A lone tyrosine, the only aromatic residue in the site, sits on a strand of our target, a DUF1488 domain-containing protein from Burkholderiaceae. The rest of the site mixes polar and hydrophobic side chains across strands, loops and helices. Facing it is a 94-residue minibinder.

Target sequence: MDASFQISDAQSPTLGDYLSFTITDGAVTVPGRISGTALAVLSPDLDRETAFEANRERIRKAAFEMRRINPGLDMINLGSDNFSS

Starting binder: SEEEEEEAARLAEELKELLTRLIAAASDGDYEEQLAIAKQMKKIAKALIDLSGDDDDKQIFQDLKIDLEILIAKLQQKIREQKKNKGGGNKKNN

Here is the predicted structure of the unmutated complex.
Amino acid sequence: MDASFQISDAQSPTLGDYLSFTITDGAVTVPGRISGTALAVLSPDLDRETAFEANRERIRKAAFEMRRINPGLDMINLGSDNFSS
Amino acid sequence: SEEEEEEAARLAEELKELLTRLIAAASDGDYEEQLAIAKQMKKIAKALIDLSGDDDDKQIFQDLKIDLEILIAKLQQKIREQKKNKGGGNKKNN
């Protein structure tokens, strides 16, 4: 996976069971979301923010795969489907 | 293909019908019916992503799929809270 592909720290929304983050793909930035359900699949015993940090590499890889398969998307949404593998 | 286009049209129509039912269930305050409908809609949205050849349609169905996953988790929480309130004075037999 290219070193120019990065994800930011997670940001917790005011409302909703998800975390937001920013994807940097070279010179391009794309918003991302990961559902609380996906985070529970990744680490069922951790809170959302801790689960995100513990699984940062898996989340980055899933975001990369989503961009590879769907290059025309303006937002990357990661759900439980992206990690049931 | 022509079969894929026909399937996508059928699923899109089913999704519209389910959205109408979801709105009605939400107006009735029926969390369990909303949950059942949302799960059906998520399955359809996933299939429509695979059948869509247009990036704008893919974006719409991807956004819908994750929004439904978020809604499903919220509804499950509401249902657990509802059962906790009903069961708070009840016993645990059967």

Every structure here is computed, and every verdict on binding is a prediction drawn from a modelled interface, with nothing measured.

The binder makes most of its contacts through helix 3, which runs from the target's Gly72 loop, across Asn77 and Ser35, to that tyrosine, Tyr18. Helix 2 reaches the target's Asp81. Each mutant is built on the best binder so far, the working design.

With glutamine in place of Ile70, the binder is predicted to underperform the starting design. The isoleucine, on helix 3, rests against the target's Tyr18, while the mutant has no reliably placed complex. A polar amide may be a poor partner for that ring.

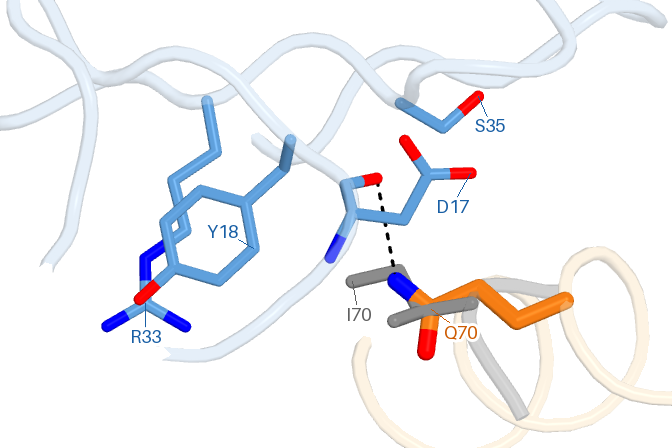
Glutamine in place of Ile70 near target Tyr18, with the old side chain gray, the new one orange and target residues blue. In every panel, a dashed line is a polar contact in that particular model; only those that persist from model to model count as bonds in the text.

The mutant with glutamine in place of Ile66 is compared with the starting design, and its predicted binding is worse. Ile66 lies on helix 3 against the target's Ser35 and Asn77. The mutant's position is uncertain, but this patch seems to prefer a hydrocarbon cover despite being polar.

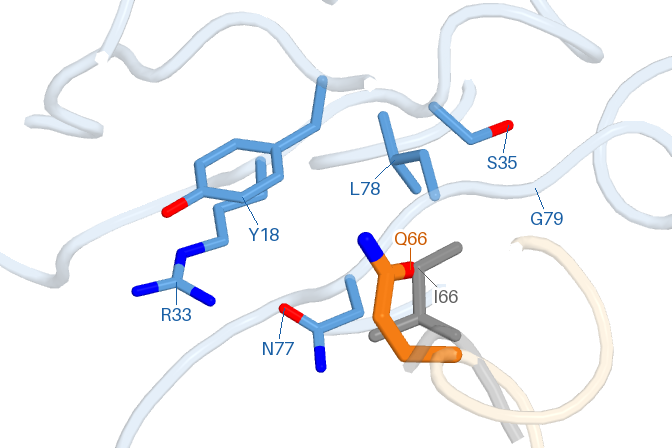
Glutamine in place of Ile66, beside target Ser35 and Asn77.

For threonine in place of Glu69 and lysine in place of Ala73, the prediction is severely impaired binding. Glu69 hydrogen-bonds to the target's Ser35 and Ser80, whereas Ala73 only grazes its Asp17 and Thr37. No dependable arrangement emerges. Threonine is probably too short to keep those bonds, though the lysine could also be responsible.

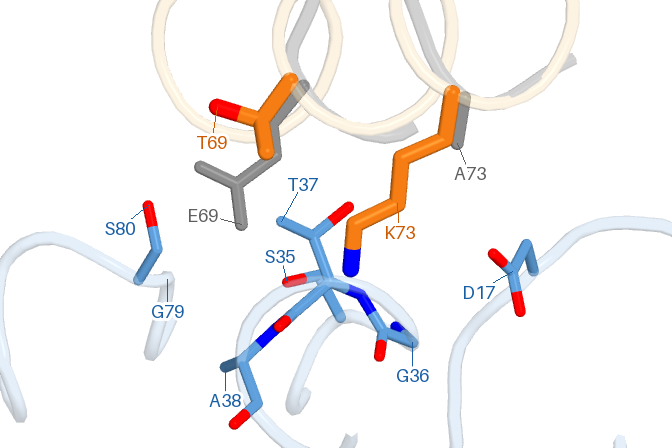
Threonine in place of Glu69 and lysine in place of Ala73, overlaid on the earlier pose near target Ser35, Thr37 and Ser80.

With leucine in place of Ile66, the binder is expected to outperform the working design by a wide margin. Leucine keeps the contacts with target Ser35 and Asn77 and adds Arg33. It branches one carbon farther from the backbone than isoleucine, which may fit these strands better and generally suits a helix. The swap is kept.

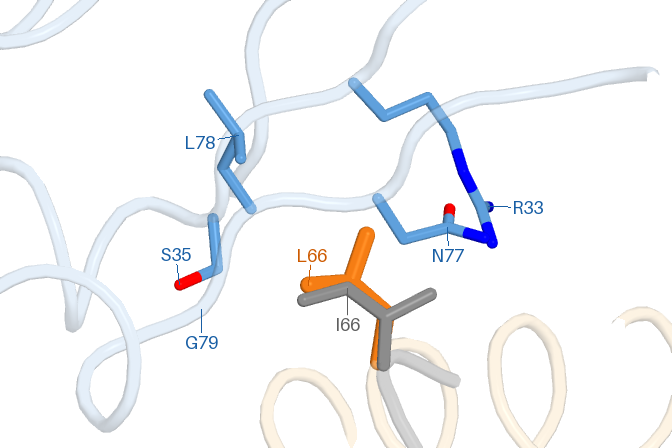
Leucine in place of Ile66, with target Arg33, Ser35 and Asn77.

The mutant with asparagine in place of Asp63 and tyrosine in place of Lys65 is judged better than the working design in predicted binding. Position 63 hydrogen-bonds to target Asn77 either way. The tyrosine trades lysine's salt bridge to target Asp81 for hydrogen bonds to that residue's side chain and backbone, and lies against it and Gly79. Elsewhere, binder Lys58 gains a hydrogen bond to target Asn70, and binder Asp67 loses its salt bridge to target Arg33. Neither swap can be credited alone, and both carry forward.

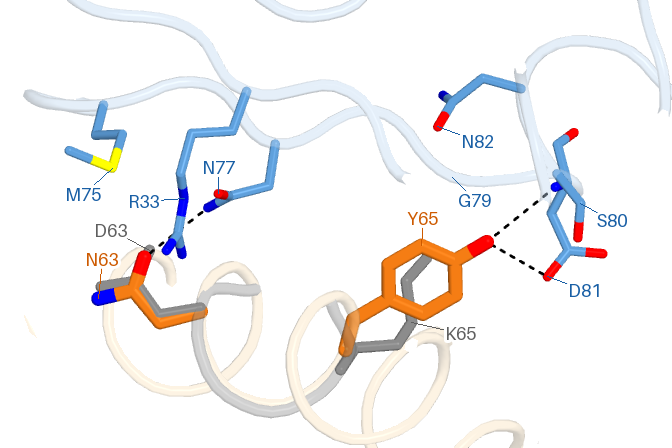
Tyrosine in place of Lys65 and asparagine in place of Asp63, near target Asn77, Gly79 and Asp81.

Modelling arginine in place of Lys42 and phenylalanine in place of Tyr65 gives greatly impaired binding. Lys42, on helix 2, hydrogen-bonds to target Ser80 and pairs with Asp81. The mutant cannot be placed with confidence. Both swaps look conservative, but losing the tyrosine hydroxyl or enlarging the positive group could upset this polar cluster.

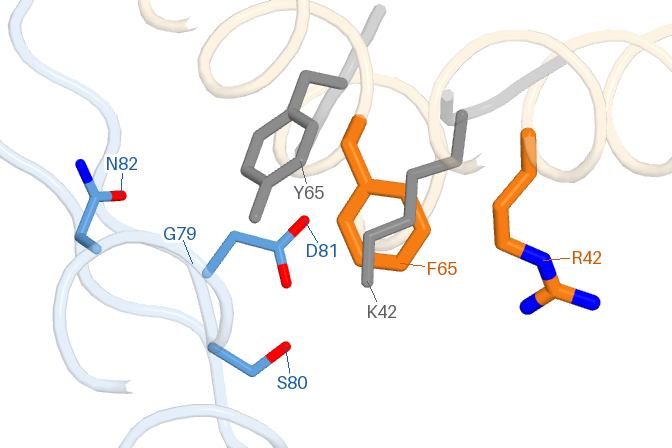
Phenylalanine in place of Tyr65 and arginine in place of Lys42, around target Ser80 and Asp81.

With histidines in place of Lys42 and Ile49, the binder is predicted to fall far below the working design. Ile49, also on helix 2, only brushes target Asn70. There is no trustworthy pose to inspect, but a short, mostly neutral histidine is unlikely to reproduce lysine's salt bridge to target Asp81.

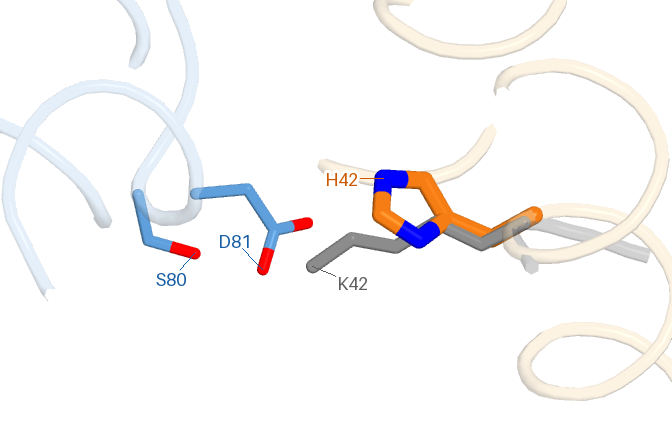
Histidine in place of Lys42, overlaid on the earlier pose beside target Ser80 and Asp81.

Set against the working design, the mutant with glutamate in place of Gln62 has far worse computed binding. From helix 3, the glutamine touches target Met66 and Leu73 and hydrogen-bonds to Asn77, including its backbone. Glutamate retains only Leu73, and binder Lys46 and Lys58 lose their links to target Asp81 and Asn70. The shape hardly changes, so the likely cause is the added charge or the missing hydrogen-bond donor.

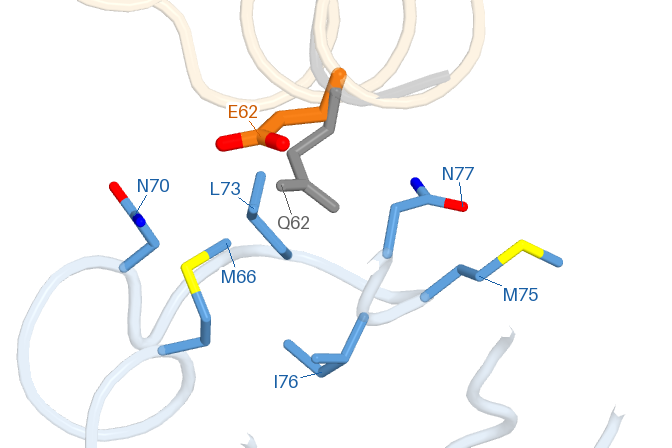
Glutamate in place of Gln62, with target Met66, Leu73 and Asn77.

The prediction for tyrosine in place of Asp55 and asparagine in place of Leu66 is sharply impaired binding. The tyrosine, early in helix 3, keeps target Gly72 and adds Pro71. The asparagine, however, loses target Arg33 and Ser35 and scarcely reaches Asn77. This echoes the earlier glutamine at 66, suggesting that lost hydrophobic packing is the main cost.

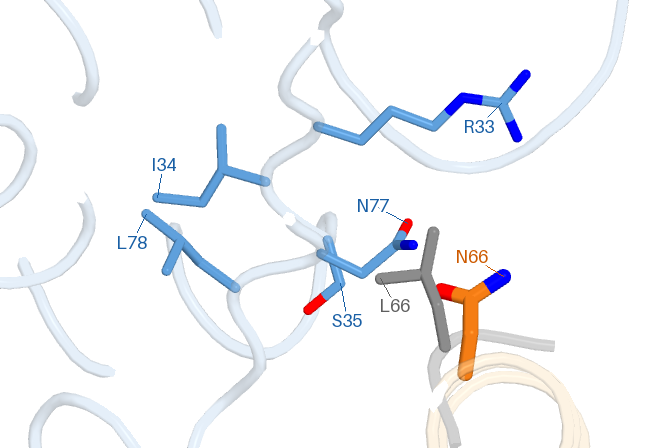
Asparagine in place of Leu66, near target Arg33, Ser35 and Asn77.

With glutamates in place of Asp55 and Ala73, the modelled binder underperforms the working design. Both positions keep their contacts, so these explain little. Binder Ile70 does lose touch with target Asp17, and a new negative charge near that aspartate may be unfavorable.

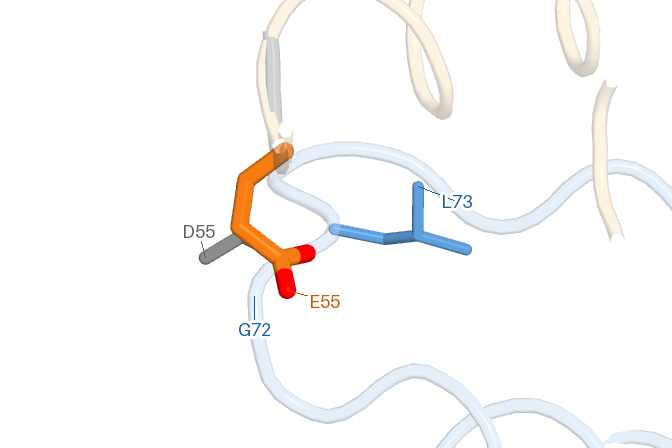
Glutamate in place of Asp55, by target Gly72 and Leu73.

The mutant with leucine in place of Ile49 and asparagine in place of Gln62 is weighed against the working design, and its predicted binding is better. Leu49 only skims target Met66 and Asn70. Asn62 still hydrogen-bonds to the side chain and backbone of target Asn77 but gives up Met66 and Leu73, while binder Lys46 loses its salt bridge to target Asp81. The contacts do not explain the gain. Both swaps join the working design.

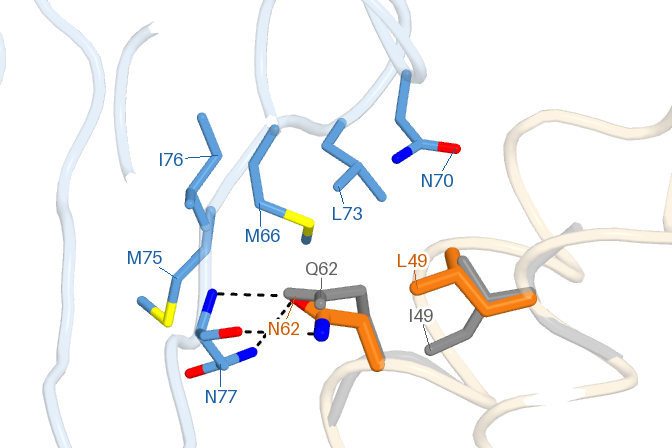
Asparagine in place of Gln62 and leucine in place of Ile49, with target Met66, Asn70 and Asn77.

For threonine in place of Ile70 and glycine in place of Ala73, the model predicts impaired binding. Ile70 sits against target Asp17 and Tyr18, but threonine manages only a faint touch on Asp17, and glycine just grazes Thr37. Reduced packing could account for this, as could glycine's tendency to loosen a helix.

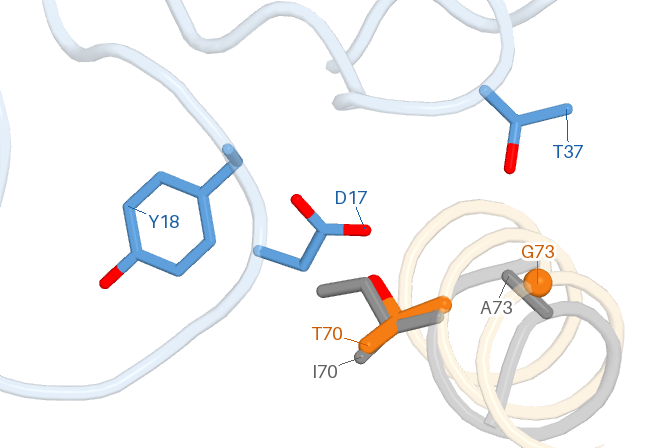
Threonine in place of Ile70 and glycine in place of Ala73, near target Asp17, Tyr18 and Thr37.

With serine in place of Asp55 and tyrosine in place of Lys58, the binder is expected to trail the working design. Serine lets go of target Gly72. Tyrosine spreads over target Met66, Asn70 and Leu73 but lacks lysine's hydrogen bond to Asn70, and binder Lys42 loses its salt bridge. The added packing apparently fails to cover these losses.

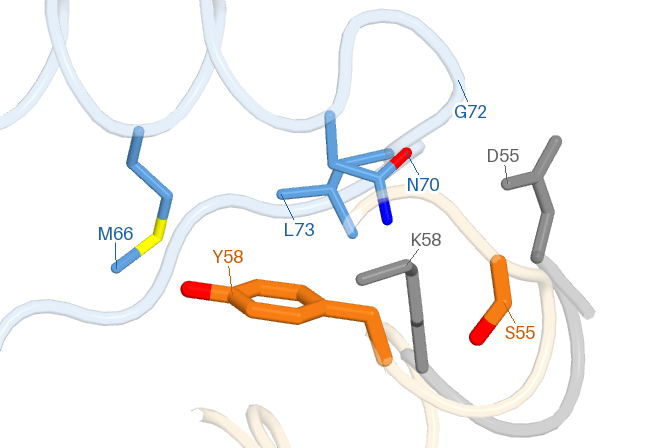
Tyrosine in place of Lys58 and serine in place of Asp55, with target Met66, Asn70, Gly72 and Leu73.

The mutant with alanine in place of Asn62 and valine in place of Ile70 is judged worse than the working design in computed binding. Alanine has no amide to hydrogen-bond with target Asn77, and valine meets target Gly16 instead of Asp17 and Tyr18. Either change could matter.

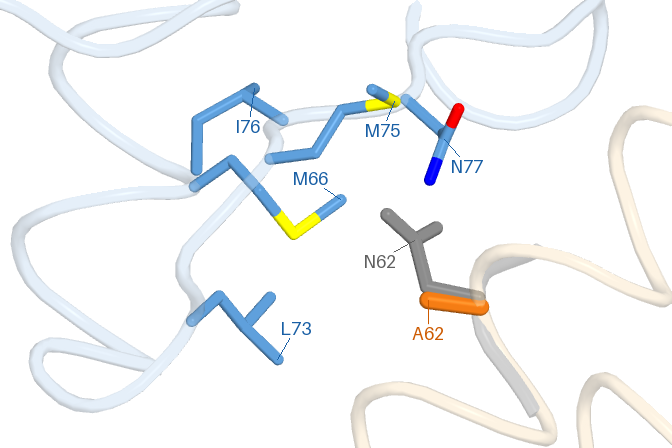
Alanine in place of Asn62, near target Ile76 and Asn77.

Modelling proline in place of Asp55 and valine in place of Ile70 gives essentially unaltered binding. Proline keeps the contact with target Gly72, and this time valine reaches Tyr18 as well as Gly16. Valine can thus be tolerated, which hints that alanine was the costlier swap in the previous mutant. The working design stays as it is.

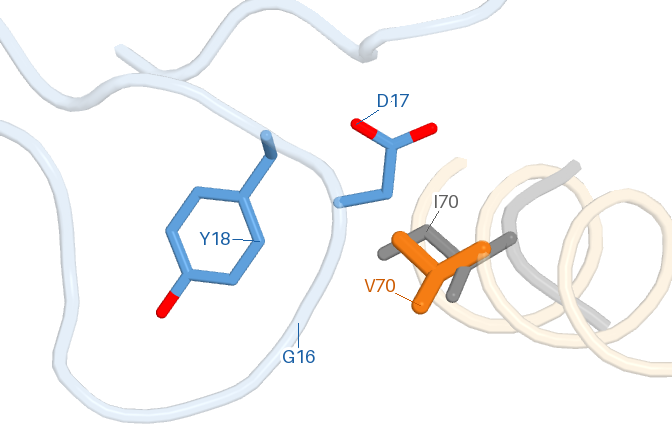
Valine in place of Ile70, beside target Gly16, Asp17 and Tyr18.

With valine in place of Tyr65 and arginine in place of Glu69, the binder is predicted to do far worse than the working design. No convincing complex forms in the model. Valine cannot supply tyrosine's hydrogen bonds to target Asp81, and arginine puts a bulky donor where glutamate accepts bonds from target Ser35 and Ser80, so both swaps are plausible causes.

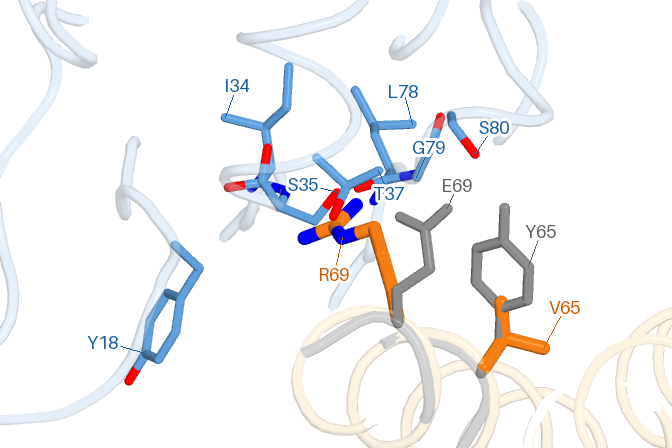
Arginine in place of Glu69 and valine in place of Tyr65, overlaid on the earlier pose near target Ser35, Gly79 and Ser80.

The best design overall carries Leu49, Asn62, Asn63, Tyr65 and Leu66. Its interface is modelled with confidence, and its predicted binding is far better than the starting binder's.

Final sequence: SEEEEEEAARLAEELKELLTRLIAAASDGDYEEQLAIAKQMKKIAKALLDLSGDDDDKQIFNNLYLDLEILIAKLQQKIREQKKNKGGGNKKNN

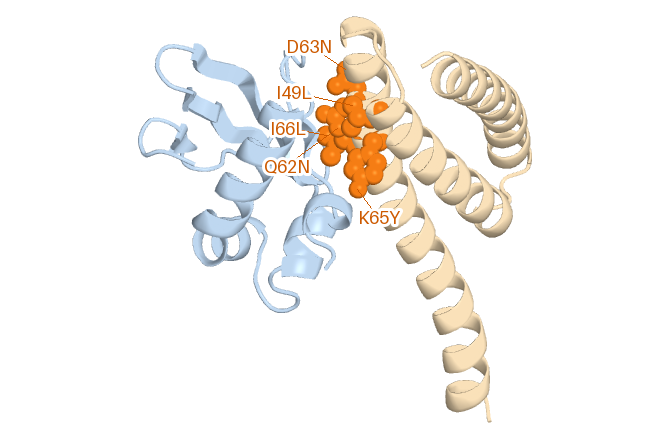
The final complex, with the target pale blue, the binder pale orange and side chains that differ from the start as orange spheres.

For this target, the predictions favor a helix that combines compact hydrophobic side chains with well-placed hydrogen bonds. The clearest preference is leucine at binder position 66, over target Arg33, Ser35 and Asn77. Position 70 suits isoleucine, or in some settings valine, against target Tyr18. Neutral amides at 59, 62 and 63 bond along the target's stretch from Asp74 to Asn77, with binder Lys58 reaching target Asn70. Binder Glu69 serves target Ser35 and Ser80, while binder Tyr65 and Lys42 hold target Asp81, though support for these three comes only from paired swaps.

The predictions disfavor polar side chains at 66 or 70 and glutamate at 62. They also caution against disturbing the cluster around target Ser80 and Asp81, even with swaps that look conservative.